Client: The target is an RNA polymerase sigma factor of the Sigma-70 family, from Hyphomicrobiales: MIDMSRSGDLQAEIVSLIPALRAFARTFHRNSVDAEDLVQETLTKALANLGQFDPGTRMKSWLFTIMRNTFCTKFRIAKREAPGSKKCVSGSGVELPSQE

The starting nanobody, numbered sequentially along the chain, is: EVQLVESGGGLVQPGGSLRLSCAASGYPVSSLLTGWYRQAPGKGREFVAAITRRGSTEYADSVKGRFTISRDNSKNTVYLQMNSLRAEDTAVYYCAAWRFRGNAALYWGQGTQVTVSS

Consultant: The structures, and whether each edit raises or lowers binding, are computed predictions that no measurement has confirmed.

Client: The nanobody's Leu33, in CDR1, rests against the target's Gln40 and Leu43. What happens with arginine in its place?

Consultant: That is predicted to be very harmful, and the mutant finds no reliable binding position. A charged side chain is probably a poor neighbor for the target's hydrophobic Leu43.

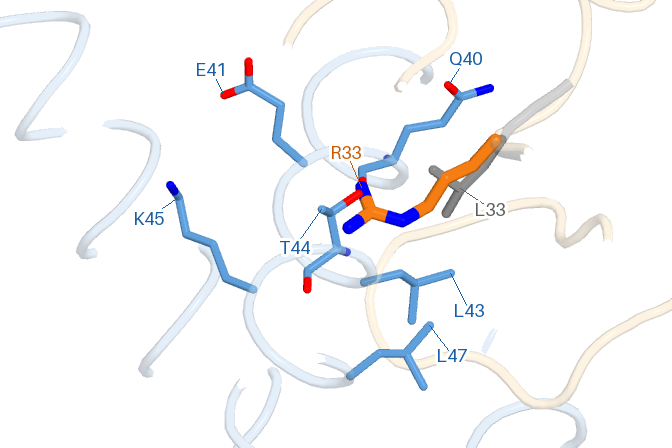
Arginine in place of Leu33, overlaid on the parent's pose near target Gln40, Leu43 and Thr44, with the old side chain gray, the new one orange and target residues blue. Only one of the repeated predictions is pictured each time, with dashes for its possible hydrogen bonds; some don't hold up in repeat predictions, and the text doesn't count them.

Client: What about tyrosine in place of Phe100 and methionine in place of Gly102, both in CDR3?

Consultant: Phe100 touches target Ile18, Glu36, Val39, Gln40 and Leu43, and its backbone hydrogen-bonds to target Arg22, which Gly102 only grazes. The mutant scores below the parent sequence. Tyr100 hydrogen-bonds to target Gln40 and stays against Glu36, but loses the hydrophobic partners and the Arg22 bond. Met102 makes no lasting contact. Lost hydrophobic burial may matter, but either edit could be responsible.

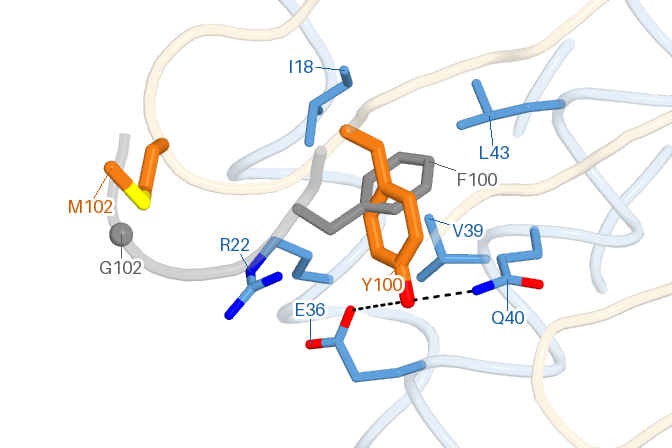
Tyrosine in place of Phe100 and methionine in place of Gly102, with target Ile18, Arg22, Val39 and Gln40.

Client: In CDR2, Thr52 touches target Gln40, and Arg54 forms a salt bridge with target Asp37. Suppose we put isoleucine in place of Thr52 and glycine in place of Arg54?

Consultant: The pair is predicted to be harmful. Ile52 still meets target Gln40, but Gly54 has no side chain to reach Asp37. The missing salt bridge is the likelier cause, though the edits come together.

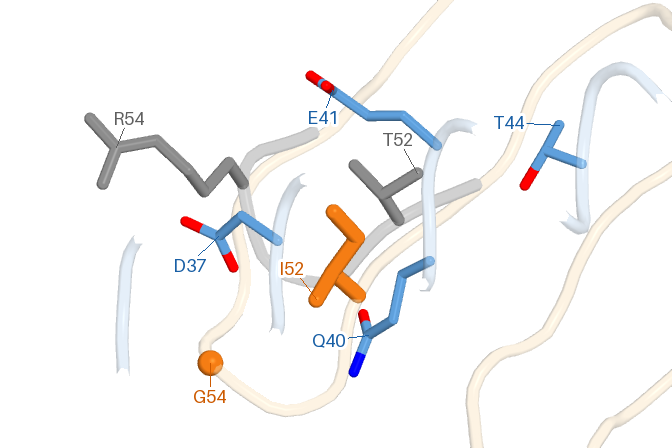
Isoleucine in place of Thr52 and glycine in place of Arg54, beside target Asp37 and Gln40.

Client: How about valine in place of Leu33, with isoleucine in place of Leu106 in CDR3?

Consultant: Leu33 lies against target Gln40 and Leu43, and Leu106 against target Val15. This mutant scores below the parent sequence. Its docking is too uncertain to read contacts from. Both new side chains branch close to the backbone, and valine is also shorter, so either might fit less snugly.

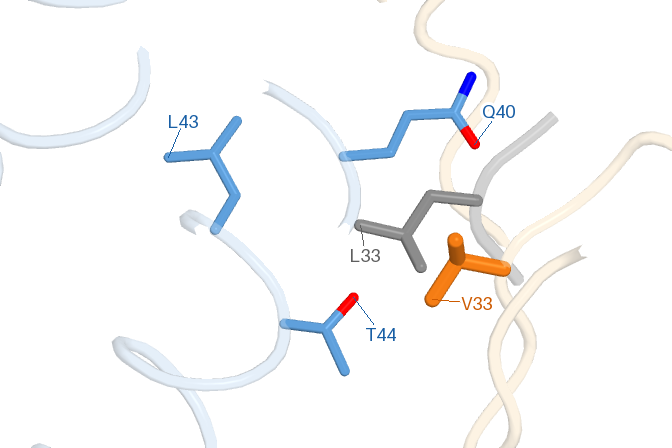
Valine in place of Leu33, with target Gln40, Leu43 and Thr44.

Client: And lysine in place of Arg54, the salt-bridge partner of target Asp37?

Consultant: It is predicted to be harmless, with no gain to carry forward. Lys54 keeps both the close contact and the salt bridge with target Asp37, so either long, positive side chain seems to serve.

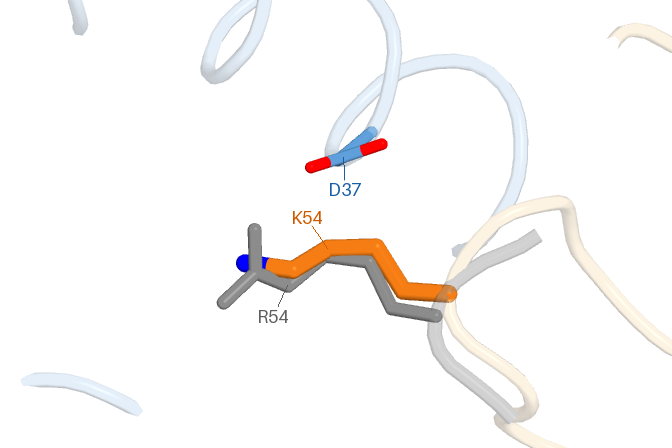
Lysine in place of Arg54, opposite target Asp37.

Client: What does phenylalanine in place of Leu32 do alongside tyrosine in place of Phe100? Leu32 only brushes target Gln40, while Phe100 reaches from target Ile18 to Leu43.

Consultant: The mutant scores about level with the parent sequence, which stays. Phe32 remains peripheral, and Tyr100 retains only target Gln40, adding a hydrogen bond to it. The nanobody's Arg101 gains a salt bridge with target Glu36, which may offset the lost contacts. Tyrosine at 100 therefore need not lower the prediction.

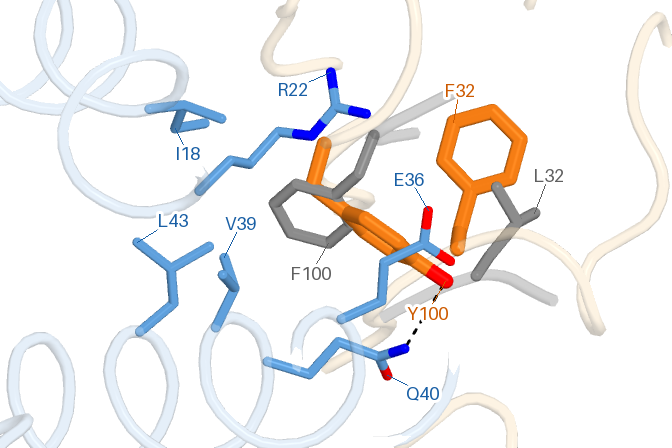
Tyrosine in place of Phe100 and phenylalanine in place of Leu32, with target Ile18, Glu36, Gln40 and Leu43.

Client: What if tyrosine goes in place of Arg54, facing target Asp37?

Consultant: The edit is predicted to be harmful, and no dependable pose emerges. Tyrosine is large but uncharged. Taken with the glycine and lysine mutants, this suggests that positive charge is what suits the position.

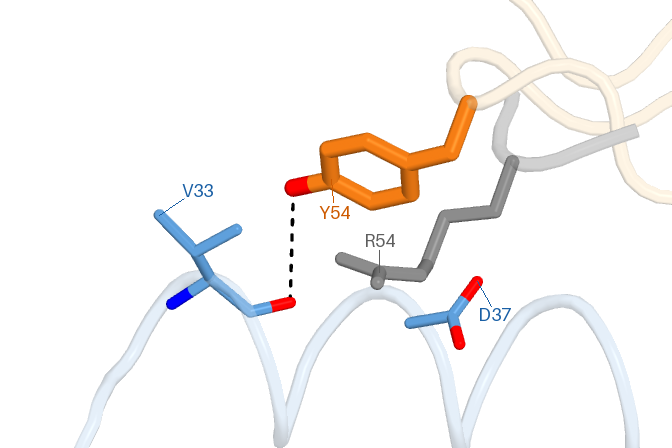
Tyrosine in place of Arg54, near target Val33 and Asp37.

Client: Leu33 sits against target Gln40 and Leu43. How does phenylalanine fare in its place?

Consultant: It scores much the same as the parent sequence and is not kept. The ring holds those contacts and extends to target Thr44 and Leu47, while the nanobody's Arg53 loses a hydrogen bond to the backbone of target Val33. There appears to be room for a larger hydrophobic group, without a net benefit.

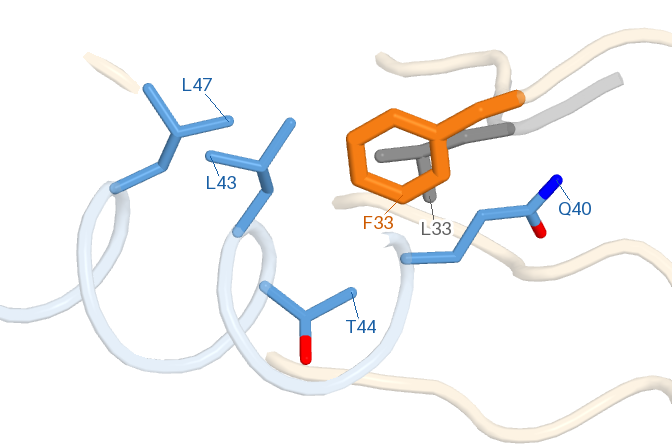
Phenylalanine in place of Leu33, with target Gln40, Leu43, Thr44 and Leu47.

Client: What about proline in place of Ala104, a CDR3 residue touching target Ile18?

Consultant: This is predicted to be helpful, and the mutant becomes the parent sequence. Pro104 keeps target Ile18 and also meets target Pro19. Its ring probably covers more of that nonpolar patch, and it may stiffen the loop too.

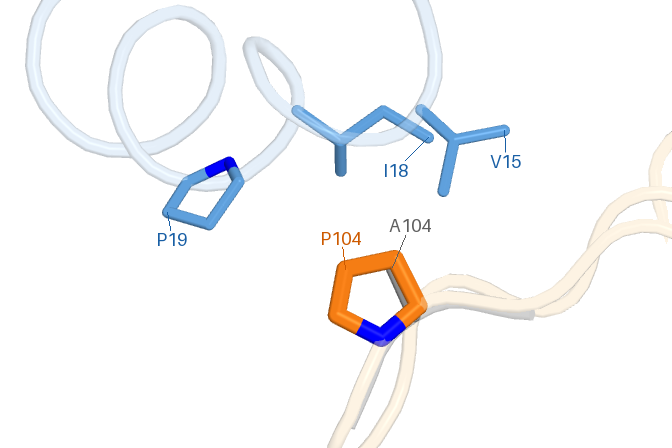
Proline in place of Ala104, with target Val15, Ile18 and Pro19.

Client: In this parent sequence, Leu106 leans on target Gln11. What does isoleucine in its place do alone?

Consultant: The prediction is that it is harmless, and the parent sequence stands. Ile106 meets target Val15 instead, and the nanobody's Trp108 loses touch with target Gln11. This tolerance points to Val33 as the trouble in the earlier pairing, although the background now differs.

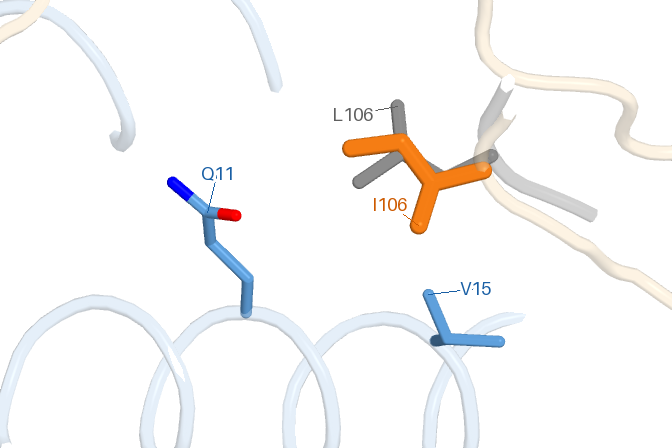
Isoleucine in place of Leu106, with target Gln11 and Val15.

Client: Suppose isoleucine goes in place of Leu32, which grazes target Gln40, and glycine in place of Thr52, which presses against it?

Consultant: That mutant scores far below the parent sequence. Both new residues only skim target Gln40. The nanobody's Glu58 gains a salt bridge with target Lys45, but the backbone bonds from Arg53 to target Val33 and from Phe100 to target Arg22 disappear. Removing the side chain at 52 may leave a gap and loosen CDR2, though Ile32 could contribute.

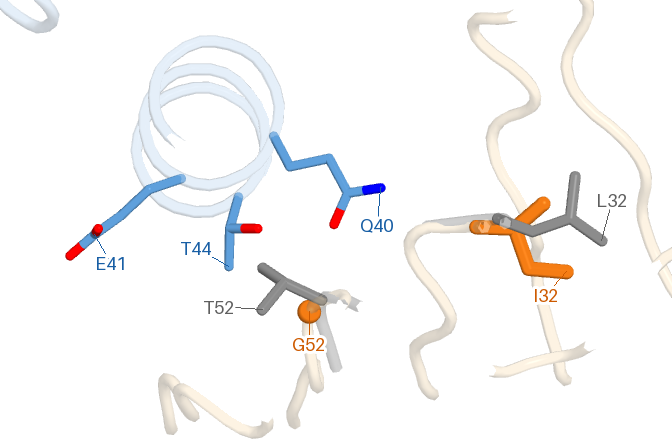
Glycine in place of Thr52 and isoleucine in place of Leu32, near target Gln40, Glu41 and Thr44.

Client: How about valine in place of Leu33 with arginine in place of Trp98?

Consultant: Leu33 now touches target Gln40, Leu43 and Thr44, and Trp98, in CDR3, covers target Ile14, Val15 and Leu47. The combination is predicted to be severely harmful, leaving no trustworthy pose. Arginine would bring charge onto a hydrophobic surface, and valine is already suspect, so both may share the blame.

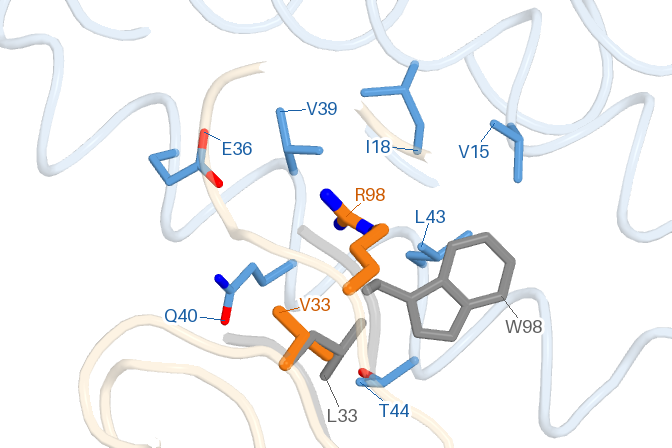
Arginine in place of Trp98 and valine in place of Leu33, overlaid on the parent's pose near target Val15, Ile18, Gln40 and Leu43.

Client: What happens with valine in place of Phe100 and glycine in place of Ala105?

Consultant: Phe100 spans target Ile18, Glu36, Val39, Gln40 and Leu43 and bonds to Arg22, whereas Ala105 has no stable contact. The mutant scores far above the parent sequence and replaces it. Val100 keeps the backbone bond to target Arg22 and nestles against Arg22 and Val39, while Gly105 just skims target Val15.

Elsewhere, Arg53 loses its bond to target Val33, but new backbone hydrogen bonds join Ser31 to target Gln40 and Gly102 to target Arg22, and Arg101 forms a salt bridge with target Glu36. The smaller residues may let CDR3 settle more favorably, but neither edit can be credited alone.

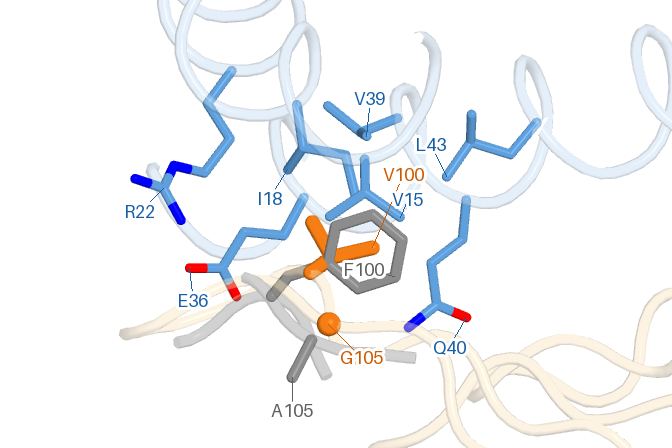
Valine in place of Phe100 and glycine in place of Ala105, with target Val15, Arg22, Glu36 and Val39.

Client: Arg53 has a salt bridge with target Asp37 and a backbone bond to target Gln40, and Val100 sits against target Arg22 and Val39. What about glutamine in place of Arg53 and alanine in place of Val100?

Consultant: Together they are predicted to be very harmful. Gln53 hydrogen-bonds to target Gln40 but gives up the salt bridge, and Ala100 makes only glancing contacts. The recently gained bonds from Ser31, Arg101 and Gly102 vanish. Lost charge and too little bulk at 100 are both plausible causes.

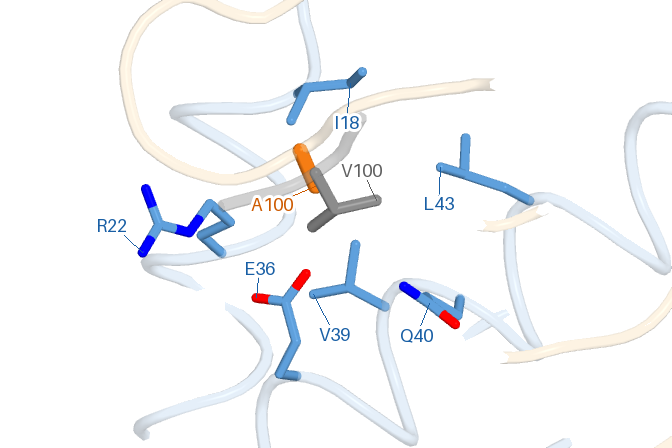
Alanine in place of Val100, with target Ile18, Arg22, Glu36 and Val39.

Client: And isoleucine in place of Leu33, beside target Gln40 and Leu43, with alanine in place of Arg53, the partner of target Asp37?

Consultant: This scores well below the parent sequence, by a large margin. Ile33 preserves leucine's contacts and Ala53 keeps the backbone bond to target Gln40, but the salt bridge goes, as does Ser31's bond to that glutamine. Both mutants lacking Arg53 fall steeply, which implicates its charge without isolating it.

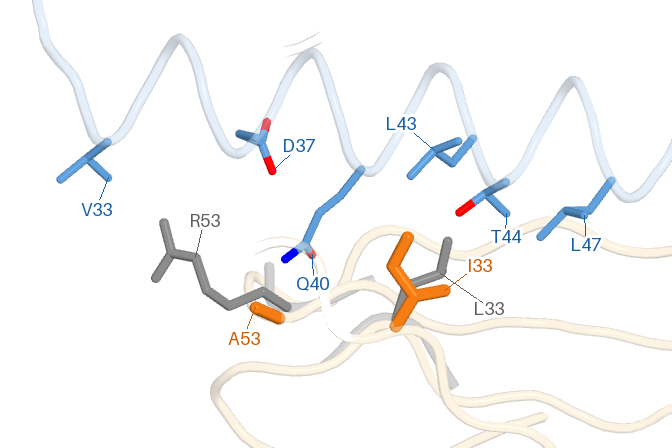
Isoleucine in place of Leu33 and alanine in place of Arg53, with target Asp37, Gln40 and Leu43.

Client: Glu58, in CDR2, lies along target Thr44 and Ala48. What does lysine in its place do?

Consultant: Reversing the charge is predicted to be harmless, and the parent sequence is unchanged. Lys58 touches the same target residues, so the reach of the side chain probably matters more than its sign.

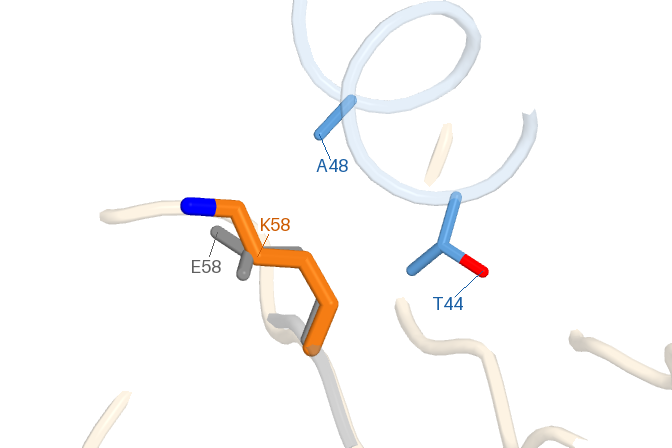
Lysine in place of Glu58, with target Thr44 and Ala48.

Client: What about aspartate in place of that same Glu58, with tryptophan in place of Arg101, which pairs with target Glu36?

Consultant: The mutant scores far below the parent sequence. The shorter Asp58 leaves target Thr44 and Ala48 and puts its negative charge near target Glu41. Trp101 lies against target Arg22 and Glu36, with a hydrogen bond to Glu36 instead of a salt bridge. Repulsion at 58 is a plausible cause, though the bulky tryptophan may also interfere.

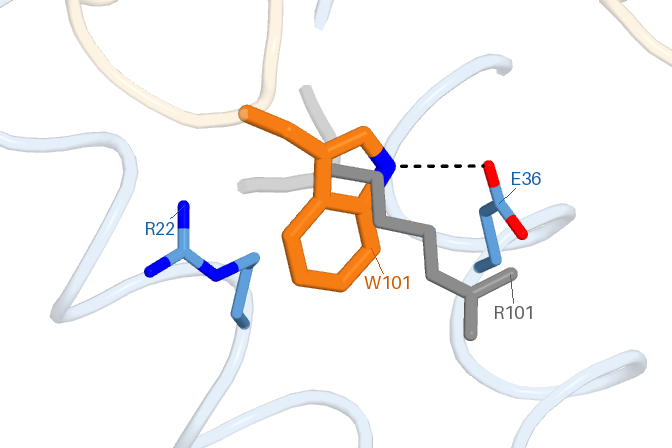
Tryptophan in place of Arg101, with target Arg22 and Glu36.

Client: Ser31, in CDR1, bonds through its backbone to target Gln40, and Pro104 touches target Ile18 and Pro19. Suppose we put arginine in place of Ser31 and alanine in place of Pro104?

Consultant: The pair is predicted to be harmless but no improvement, so it is not kept. Arg31 retains the backbone bond, which needs no particular side chain. Ala104 loses target Pro19, while Val100 trades side-chain contact with target Arg22 for Ile18 and Gln40. Proline may matter less in this remodelled loop, or arginine may compensate; the contacts do not settle which.

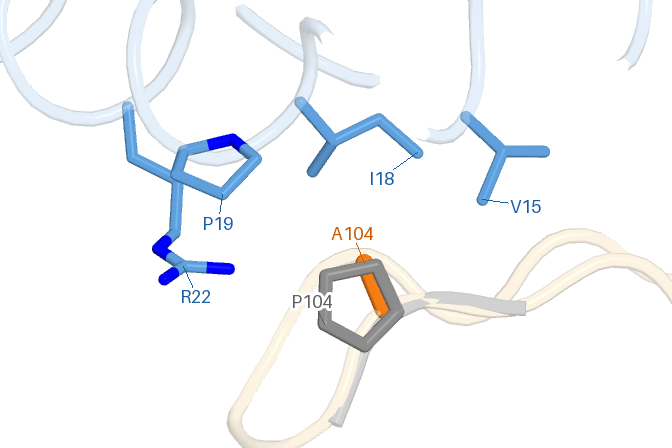
Alanine in place of Pro104, with target Ile18, Pro19 and Arg22.

Client: What happens with tyrosine in place of Trp98 and serine in place of Arg101?

Consultant: Trp98 touches target Gln11, Ile14, Val15 and Leu47, and Arg101 has its salt bridge with target Glu36. The mutant scores about even with the parent sequence, which stays. Tyr98 keeps target Val15 and Leu47, while Ser101 scarcely reaches the target. Arg53 picks up a salt bridge with target Glu36 and regains its bond to Val33, perhaps making up the difference.

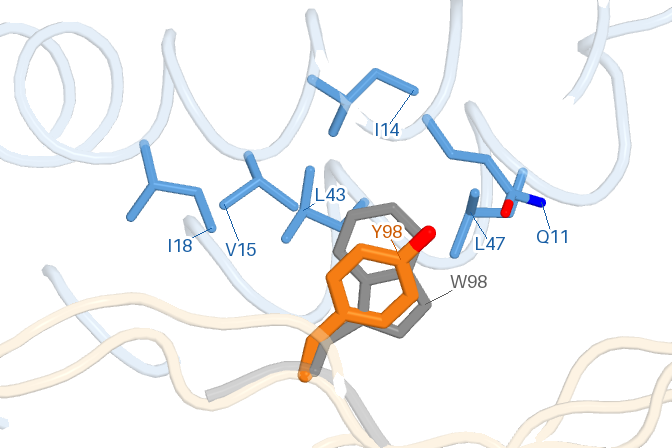
Tyrosine in place of Trp98, with target Gln11, Ile14, Val15 and Leu47.

Client: Which design comes out best overall?

Consultant: The one with valine in place of Phe100, proline in place of Ala104 and glycine in place of Ala105. It scores far above the start, with a confidently predicted interface: EVQLVESGGGLVQPGGSLRLSCAASGYPVSSLLTGWYRQAPGKGREFVAAITRRGSTEYADSVKGRFTISRDNSKNTVYLQMNSLRAEDTAVYYCAAWRVRGNPGLYWGQGTQVTVSS

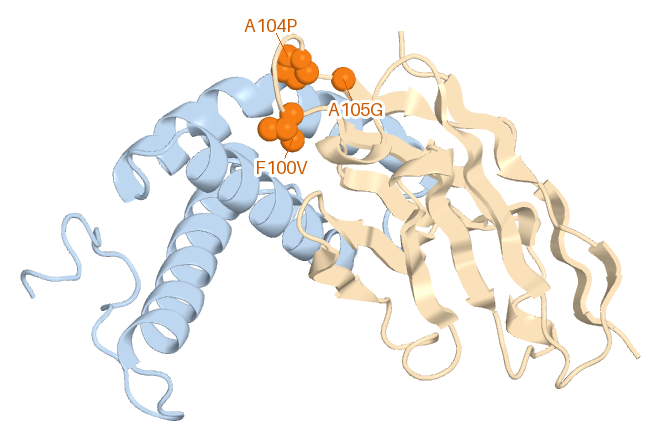
The whole final complex, with the target pale blue, the nanobody pale orange and the side chains that differ from the start as orange spheres.

Client: So what does this target want from a binder?

Consultant: The predictions favor positive charge facing the target's acidic Asp34, Glu36 and Asp37: arginine at nanobody position 53, and arginine or lysine at 54. Arg101 adds a salt bridge but appears replaceable.

For the target's hydrophobic surface, they favor leucine or phenylalanine at 33 against Leu43, an aromatic ring at 98 against Val15 and Leu47, and leucine or isoleucine at 106. The framework's Phe47 also covers target Leu47 and Ala48, but is never varied. In CDR3, the preferred combination is Val100 with Gly105, alongside backbone bonds to target Arg22. Pro104 adds contact with target Pro19, though its benefit depends on context. Position 52 seems to need a side chain against target Gln40, and 58 a long one of either charge.

The predictions argue against arginine at 33 and an uncharged residue at 54. On the less certain evidence of paired edits, they also disfavor valine at 33, glycine at 52, losing the charge at 53, aspartate at 58, arginine at 98 and alanine at 100.